# Fitting a nanobody to a DnaA-like protein

How does a binder grip a surface where oily side chains sit among charged ones? Covering the oily groups is favorable, but burying a charge is costly unless a polar partner replaces the lost water. The site on this DnaA-like protein from Dysgonomonas poses that problem across helix and loop.

Target sequence: MLEDKILKPQLTDLQHIPMLYDWHKSIASEIKDFPDKDSTEYKQVFLFCILILYCPRALTDDFMIRGLRQHLAILFNLSPSHISNLIKNISFYYKKYSKFRNDCDTVLAEIQFRIEKRILELIQRK

Starting nanobody: QVQLVESGGGLVQAGGSLRLSCAASGFTVSGYTMAWFRRAPGKEREFVAYIYVTGGRTEYTDSVKGRFTISRDHAKNTVSLQMNSLRPEDTAVYYCAKIEIILGRYYEYWGQGTRVTVSA

The predicted pose of the binder on its target:
Amino acid sequence: MLEDKILKPQLTDLQHIPMLYDWHKSIASEIKDFPDKDSTEYKQVFLFCILILYCPRALTDDFMIRGLRQHLAILFNLSPSHISNLIKNISFYYKKYSKFRNDCDTVLAEIQFRIEKRILELIQRK
Amino acid sequence: QVQLVESGGGLVQAGGSLRLSCAASGFTVSGYTMAWFRRAPGKEREFVAYIYVTGGRTEYTDSVKGRFTISRDHAKNTVSLQMNSLRPEDTAVYYCAKIEIILGRYYEYWGQGTRVTVSA
């Protein structure tokens, strides 16, 4: 697990969130027995990834960076309070349910790989 | 605090092999994306290979695919580049690098390099 390396957020620009959700949908379509696209679990896997990338403290503390909840509310067409409710149990589900944890780890790893690849491509062109 | 020390370079005939090693201190290599770059005389630095944090996935520049292999050794805290079927165009100074991404920015930490010369 990336827990020691992910205590610091890797991203800051919230405008990338729709692109990350497009990646999530693409990655999810290739994972066997992944939660249905209309399910709470589908959204919660993505929310886990977003919290690790932007606000990992939200998984351990009652803390949220400015604007993140509102961006996620717009993305899912839900209220900010509904987003808060979805996030509330993610840390517990991750610790307790191996299928949820494995899906989170798989999607997060692929998203992080794509981020790294884009950045390394920029380094190569410099 | 972060230090990368490359070794294993030298003079070799075309068709030969070399194994480069990168000893890391101040961090654990398995926790970061690690890379090899090279700079040929009179040319710009180019990407050679990297090994990603996630899944130990690897990527290579086209000209070295099938000939070079990047790996890391957690116990020794090293990254290696096995170079087979060497060609004169592989002649370069080879650099080990650590890549870290924080808040949408990347940070590169470089070694001083090890010289590889491949004679015809």
């Amino acid at each position: 697990m990336l827990e020691d390396k992910i205590l610091k957020p890797q991203l800051t620009d919230l405008q990338h969130i729709p692109m990350l959700y497009d990646w999530h949908k693409s990655i999810a379509s290739e994972i066997k027995d992944f939660p249905d696209k209309d399910s709470t679990e589908y959204k919660q896997v993505f929310l886990f990834c977003i919290l690790i990338l932007y606000c990992p403290r939200a998984l351990t503390d009652d803390f949220m960076i400015r604007g993140l909840r509102q961006h996620l509310a717009i993305l899912f067409n839900l209220s900010p309070s509904h987003i808060s409710n979805l996030i509330k149990n993610i840390s517990f589900y991750y610790k307790k349910y191996s299928k949820f944890r494995n899906d989170c780890d798989t999607v997060l790893a692929e998203i992080q790989f794509r981020i790294e690849k884009r950045i390394l491509e920029l380094i190569q062109r410099k | 605090q972060v230090q990368l020390v490359e070794s294993g370079g030298g003079l070799v005939q075309a068709g030969g092999s070399l194994r480069l090693s990168c000893a890391a201190s101040g961090f654990t290599v398995s926790g970061y994306t690690m890379a090899w770059f090279r700079r040929a005389p009179g040319k710009e630095r180019e990407f050679v290979a990297y090994i990603y944090v996630t899944g130990g996935r690897t990527e290579y520049t086209d000209s070295v695919k099938g000939r070079f292999t990047i790996s890391r050794d957690h116990a020794k805290n090293t990254v290696s580049l096995q170079m087979n079927s060497l060609r004169p165009e592989d002649t370069a100074v080879y650099y080990c690098a650590k890549i870290e991404i924080i808040l949408g920015r990347y940070y590169e930490y470089w070694g001083q390099g090890t010289r590889v010369t491949v004679s015809a």

All structures and binding effects here are computed predictions, and none has been measured. Numbering runs sequentially along each chain rather than by an antibody scheme. Every swap is in the binder, whose recognition loops are CDR1, CDR2 and CDR3.

## T54V and I101R

The starting nanobody has no reliably modelled placement, so its contacts are unknown. What happens when T54 in CDR2 becomes valine and I101 in CDR3 becomes arginine?

Computed binding goes down, and both swaps are dropped. The placement remains uncertain, so no contact explains the loss, and neither swap can be singled out.

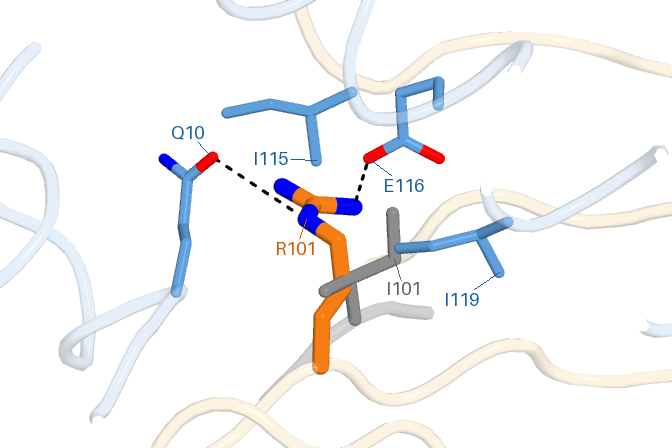
I101R near target Q10, I115, E116 and I119, with the old side chain gray, the new one orange and target residues blue. Here and below, any dashes link polar atoms that lie close in one sampled model; the text follows the consensus of the predictions, so the two can differ.

## T33S

T33 in CDR1 likewise has no trustworthy contacts. Does removing its methyl group, leaving serine, matter?

This design is a far better predicted binder, and the swap is carried forward. The nanobody now has a defined placement, with S33 hydrogen-bonding to target E116. Threonine also has a hydroxyl, so the likely difference is that the smaller side chain fits more easily.

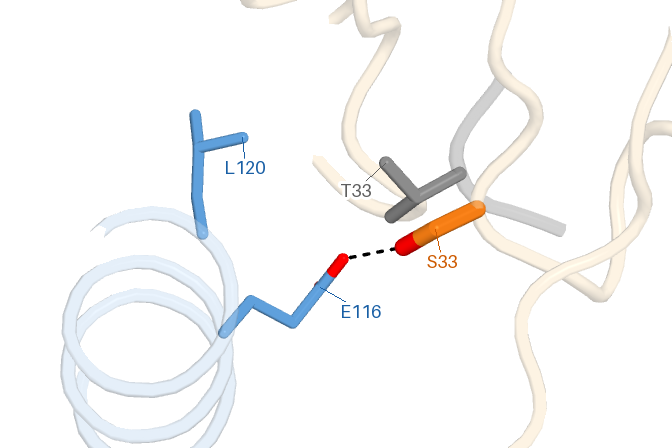
T33S beside target E116 and L120.

## G31R

G31 in CDR1 hydrogen-bonds through its backbone to target K5. How does a long, positive arginine fare there?

Computed binding goes up, making this the best design so far. R31 rests against target D4, whose negative charge plausibly suits it.

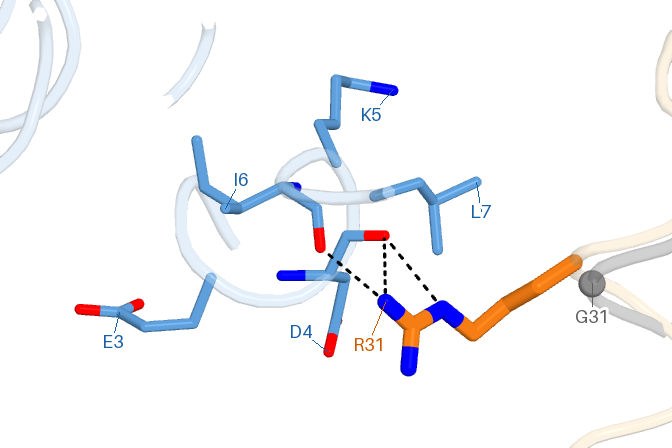
G31R beside target residues E3 through L7.

## S33A

Alanine removes the hydroxyl that links S33 to target E116. How much does that bond count?

Predicted binding is about the same, and serine stays. A33 only grazes target E116, so the bond appears dispensable. Serine's advantage over threonine probably comes from being small and unbranched.

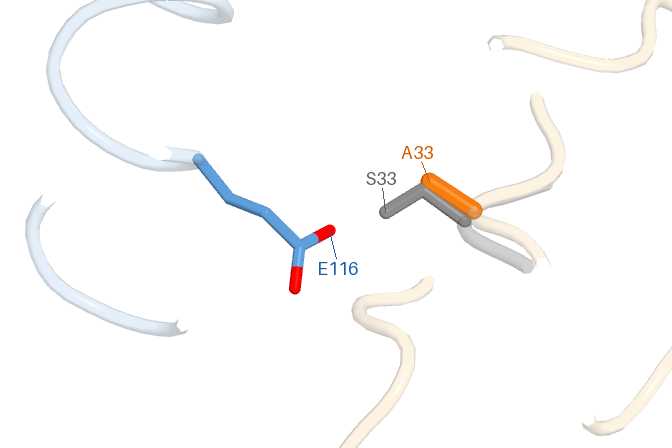
S33A next to target E116.

## Y52F and T54V

In CDR2, Y52 lies against target F113, E116, K117 and L120, while T54 meets target A109. What if both lose their hydroxyls?

Computed binding hardly changes, and the pair is not kept. F52 has the same neighbors, and V54 additionally reaches target F113. Binder F47 gains contact with target I123, while binder Y50 and V53 lose hydrogen bonds to target E116. Gains and losses may cancel.

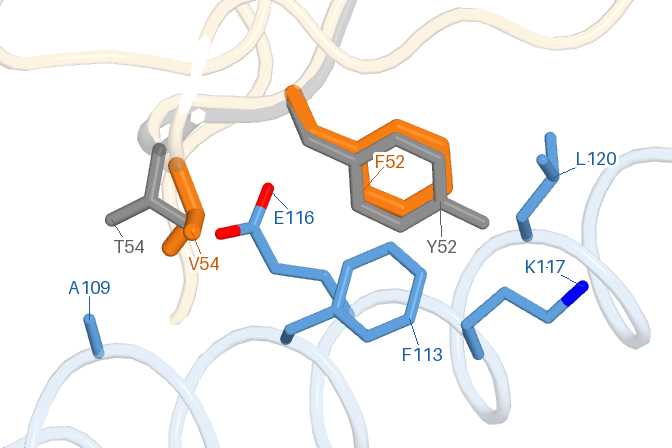
Y52F and T54V with target A109, F113, E116, K117 and L120.

## R57I

R57 in CDR2 forms a salt bridge with target E110 and leans on target F113. Can isoleucine serve here?

The design is predicted to bind more weakly, so arginine stays. I57 still meets target F113 but cannot pair with a charge, which likely explains the decline. Binder Y50 also loses its bond to target E116, and binder T54 leaves target A109.

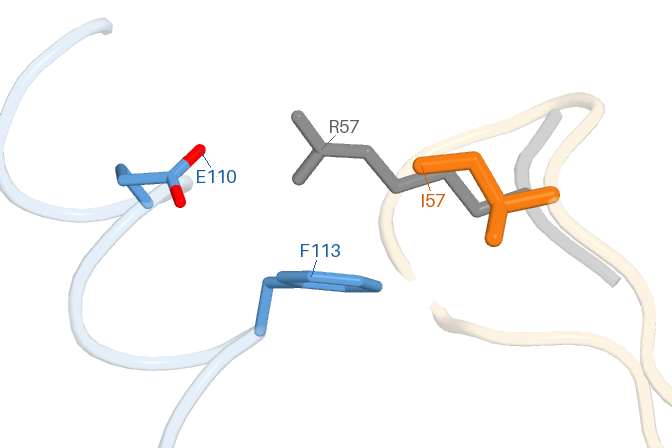
R57I with target E110 and F113.

## E108D

E108 in CDR3 only brushes target I123. What follows from shortening it by one carbon while keeping its charge?

Computed binding falls sharply, and the swap is discarded. D108 has no stable target contact, binder F37 loses target I123, and binder V53 loses target E116. These wider losses suggest a shift in how the nanobody sits, though the local contacts do not explain so large an effect.

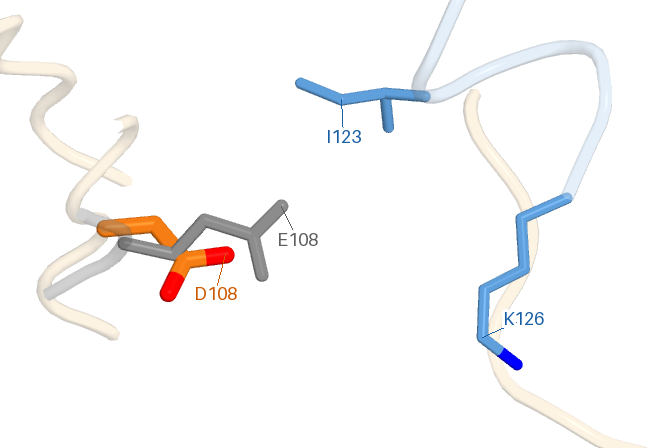
E108D near target I123 and K126.

## L103F and E108Y

L103 in CDR3 touches target P9 and T12, and its backbone hydrogen-bonds to those of target P9 and Q10. E108 skims target I123. How do aromatic rings fare at both positions?

The result is a far poorer predicted binder, and neither swap stays. Both rings keep the old contacts, yet binder F37 and V53 again lose their partners. The resemblance to E108D points toward position 108, although this design cannot separate the swaps.

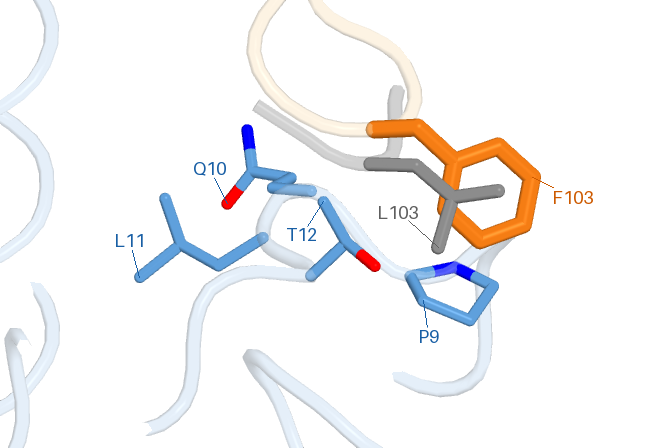
L103F beside target P9, Q10, L11 and T12.

## G104R

G104 in CDR3 pairs its backbone with that of target Q10. What does arginine do in place of this glycine?

Predicted binding is much weaker, so glycine remains. R104 reaches target H16, but the backbone bond disappears, as does the one between binder L103 and target P9. Binder I101 and I102 also lose contacts with the target loop. Glycine probably permits a backbone shape that lets the loops pair.

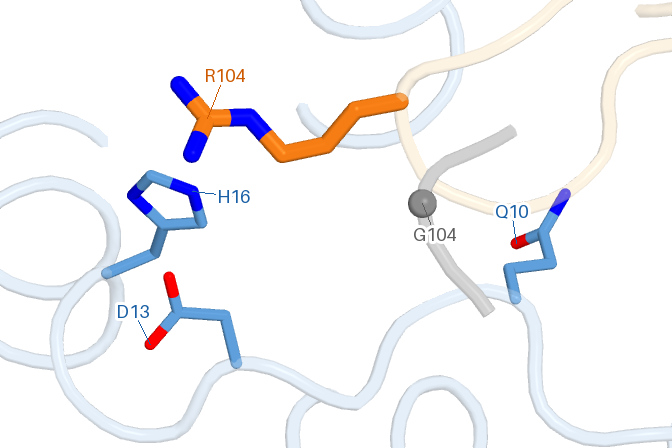
G104R with target Q10, D13 and H16.

## Y52A

The ring of Y52 spans target F113, E116, K117 and L120. What happens when it is cut back to alanine?

Computed binding drops steeply, and tyrosine is retained. A52 reaches only target F113, while binder V53 loses target E116 and binder I99 loses target I123. Since the design containing phenylalanine holds steady, the broad ring seems to matter more than its hydroxyl.

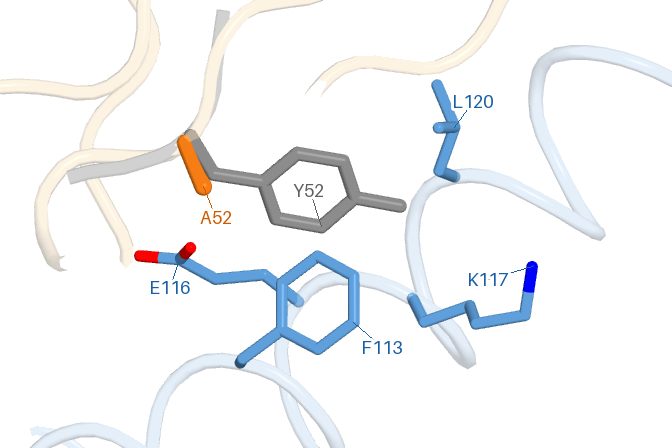
Y52A facing target F113, E116, K117 and L120.

## Y32R and L103Y

Y32 in CDR1 lightly contacts target L7, and L103 lies along target P9, Q10 and T12. What do arginine at the first and tyrosine at the second change?

Predicted binding stays about level, and the pair is not adopted. Both new residues reproduce the old contacts. Position 103 apparently accepts a ring, strengthening the suspicion that E108Y causes the earlier loss.

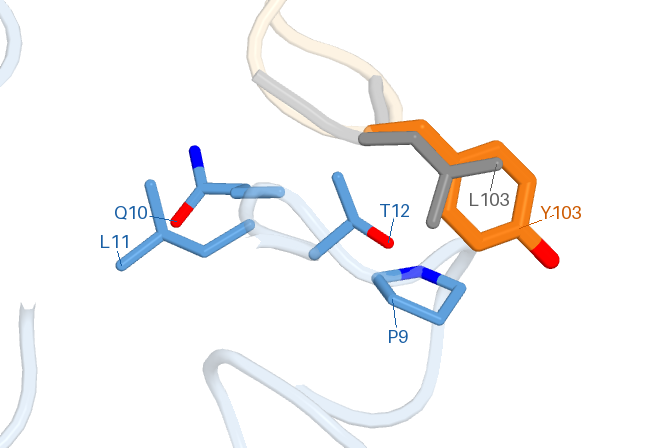
L103Y beside target P9, Q10, L11 and T12.

## I102V and L103G

In CDR3, I102 rests on target K8, and the side chain of L103 on target P9 and T12. What if both shrink?

The design is predicted to bind more tightly and becomes the best design so far. V102 still meets target K8. G103 gives up the side-chain contacts but keeps its backbone bonds to target P9 and Q10, and binder I101 now reaches target I115. A slimmer loop may settle more snugly, though neither swap alone can take the credit.

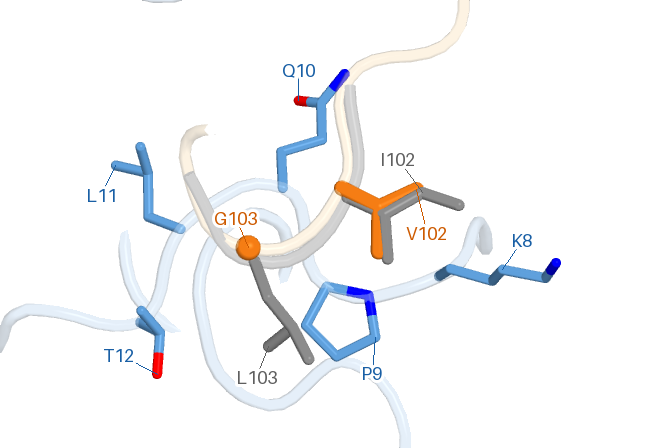
I102V and L103G along target residues K8 through T12.

## E59L

E59 in CDR2 sits against the oily target L120. How does leucine compare with glutamate here?

It gives a far poorer predicted binder and is dropped. L59 makes only glancing contact with target L120 and Q124. Binder E100 gains a salt bridge to target K8, but binder F37 and F47 lose target I123 and L120, respectively, and binder R31 loses its bond to target D4. The interface seems to rearrange, so an oily neighbor alone is a poor guide to side-chain choice.

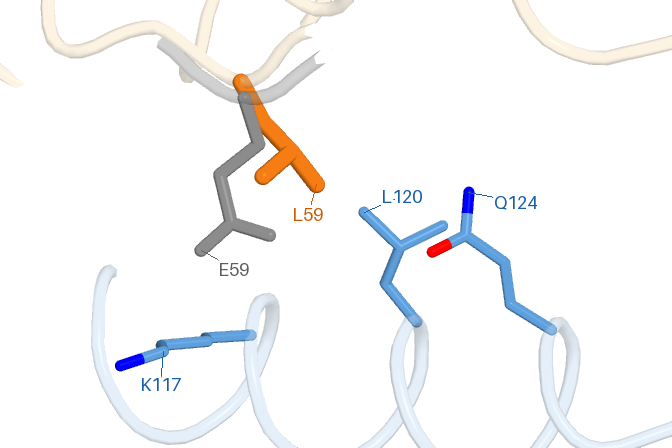
E59L near target K117, L120 and Q124.

## R31F and Y50N

In the best design so far, R31 touches target D4 and hydrogen-bonds to its backbone. Y50 in CDR2 bonds to target E116 and contacts target L120. Can phenylalanine and asparagine take their places?

Computed binding goes down a long way, and both swaps are left behind. F31 contacts target K5 instead, and N50 keeps target L120 but loses the hydrogen bond. Binder E59 trades target L120 for a salt bridge with target K117, while CDR3 loses links to target I115 and Q10. Either swap could be responsible.

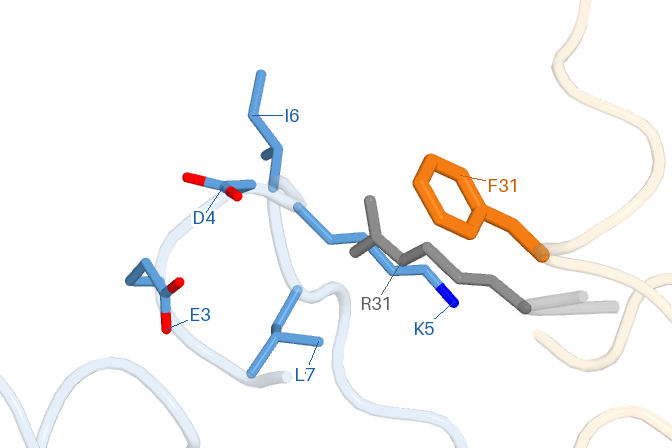
R31F beside target residues E3 through L7.

## V53W

V53 in CDR2 touches target E116 and hydrogen-bonds to it through the binder backbone. What does a bulky tryptophan do?

The design is predicted to bind more weakly, so valine stays. W53 contacts target Q112 and E116, and both it and binder T54 hydrogen-bond to the latter. The original backbone bond is gone, however, and its replacements may have less favorable geometry.

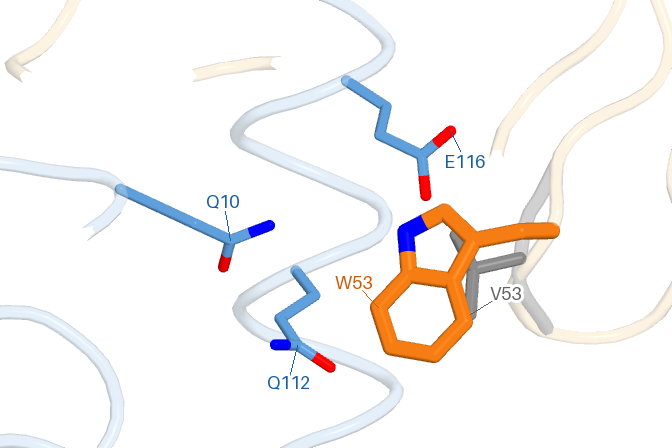
V53W with target Q10, Q112 and E116.

## What this target wants

The best design overall carries G31R, T33S, I102V and L103G. It is a far better predicted binder than the start, with a confidently modelled interface.

Final sequence: QVQLVESGGGLVQAGGSLRLSCAASGFTVSRYSMAWFRRAPGKEREFVAYIYVTGGRTEYTDSVKGRFTISRDHAKNTVSLQMNSLRPEDTAVYYCAKIEIVGGRYYEYWGQGTRVTVSA

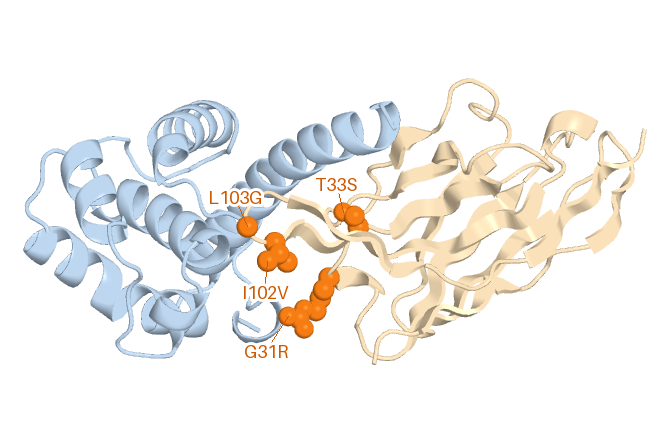
The whole final complex, with the target pale blue, the binder pale orange and side chains that differ from the start as orange spheres.

Along the target helix, the predictions favor an aromatic ring at binder position 52, a small unbranched residue at 33, and arginine at 57 to pair with target E110. Binder S33, Y50 and the V53 backbone supply polar partners for target E116. Binder F37, F47, I99, I101 and Y106 cover the oily patch of target I115, I119, L120, L122 and I123.

Near the target's N-terminus, they favor arginine at binder position 31 and backbone pairing through CDR3, with glycine at 104 and the smaller pair V102 and G103. They also favor keeping glutamate at 59 and at 108, which forms a salt bridge with target K126 in the final model.

The changes to avoid, by these predictions, are threonine at 33, losing the ring at 52, bulk at 53 or 104, shortening 108, and oily replacements for the charges at 57 and 59.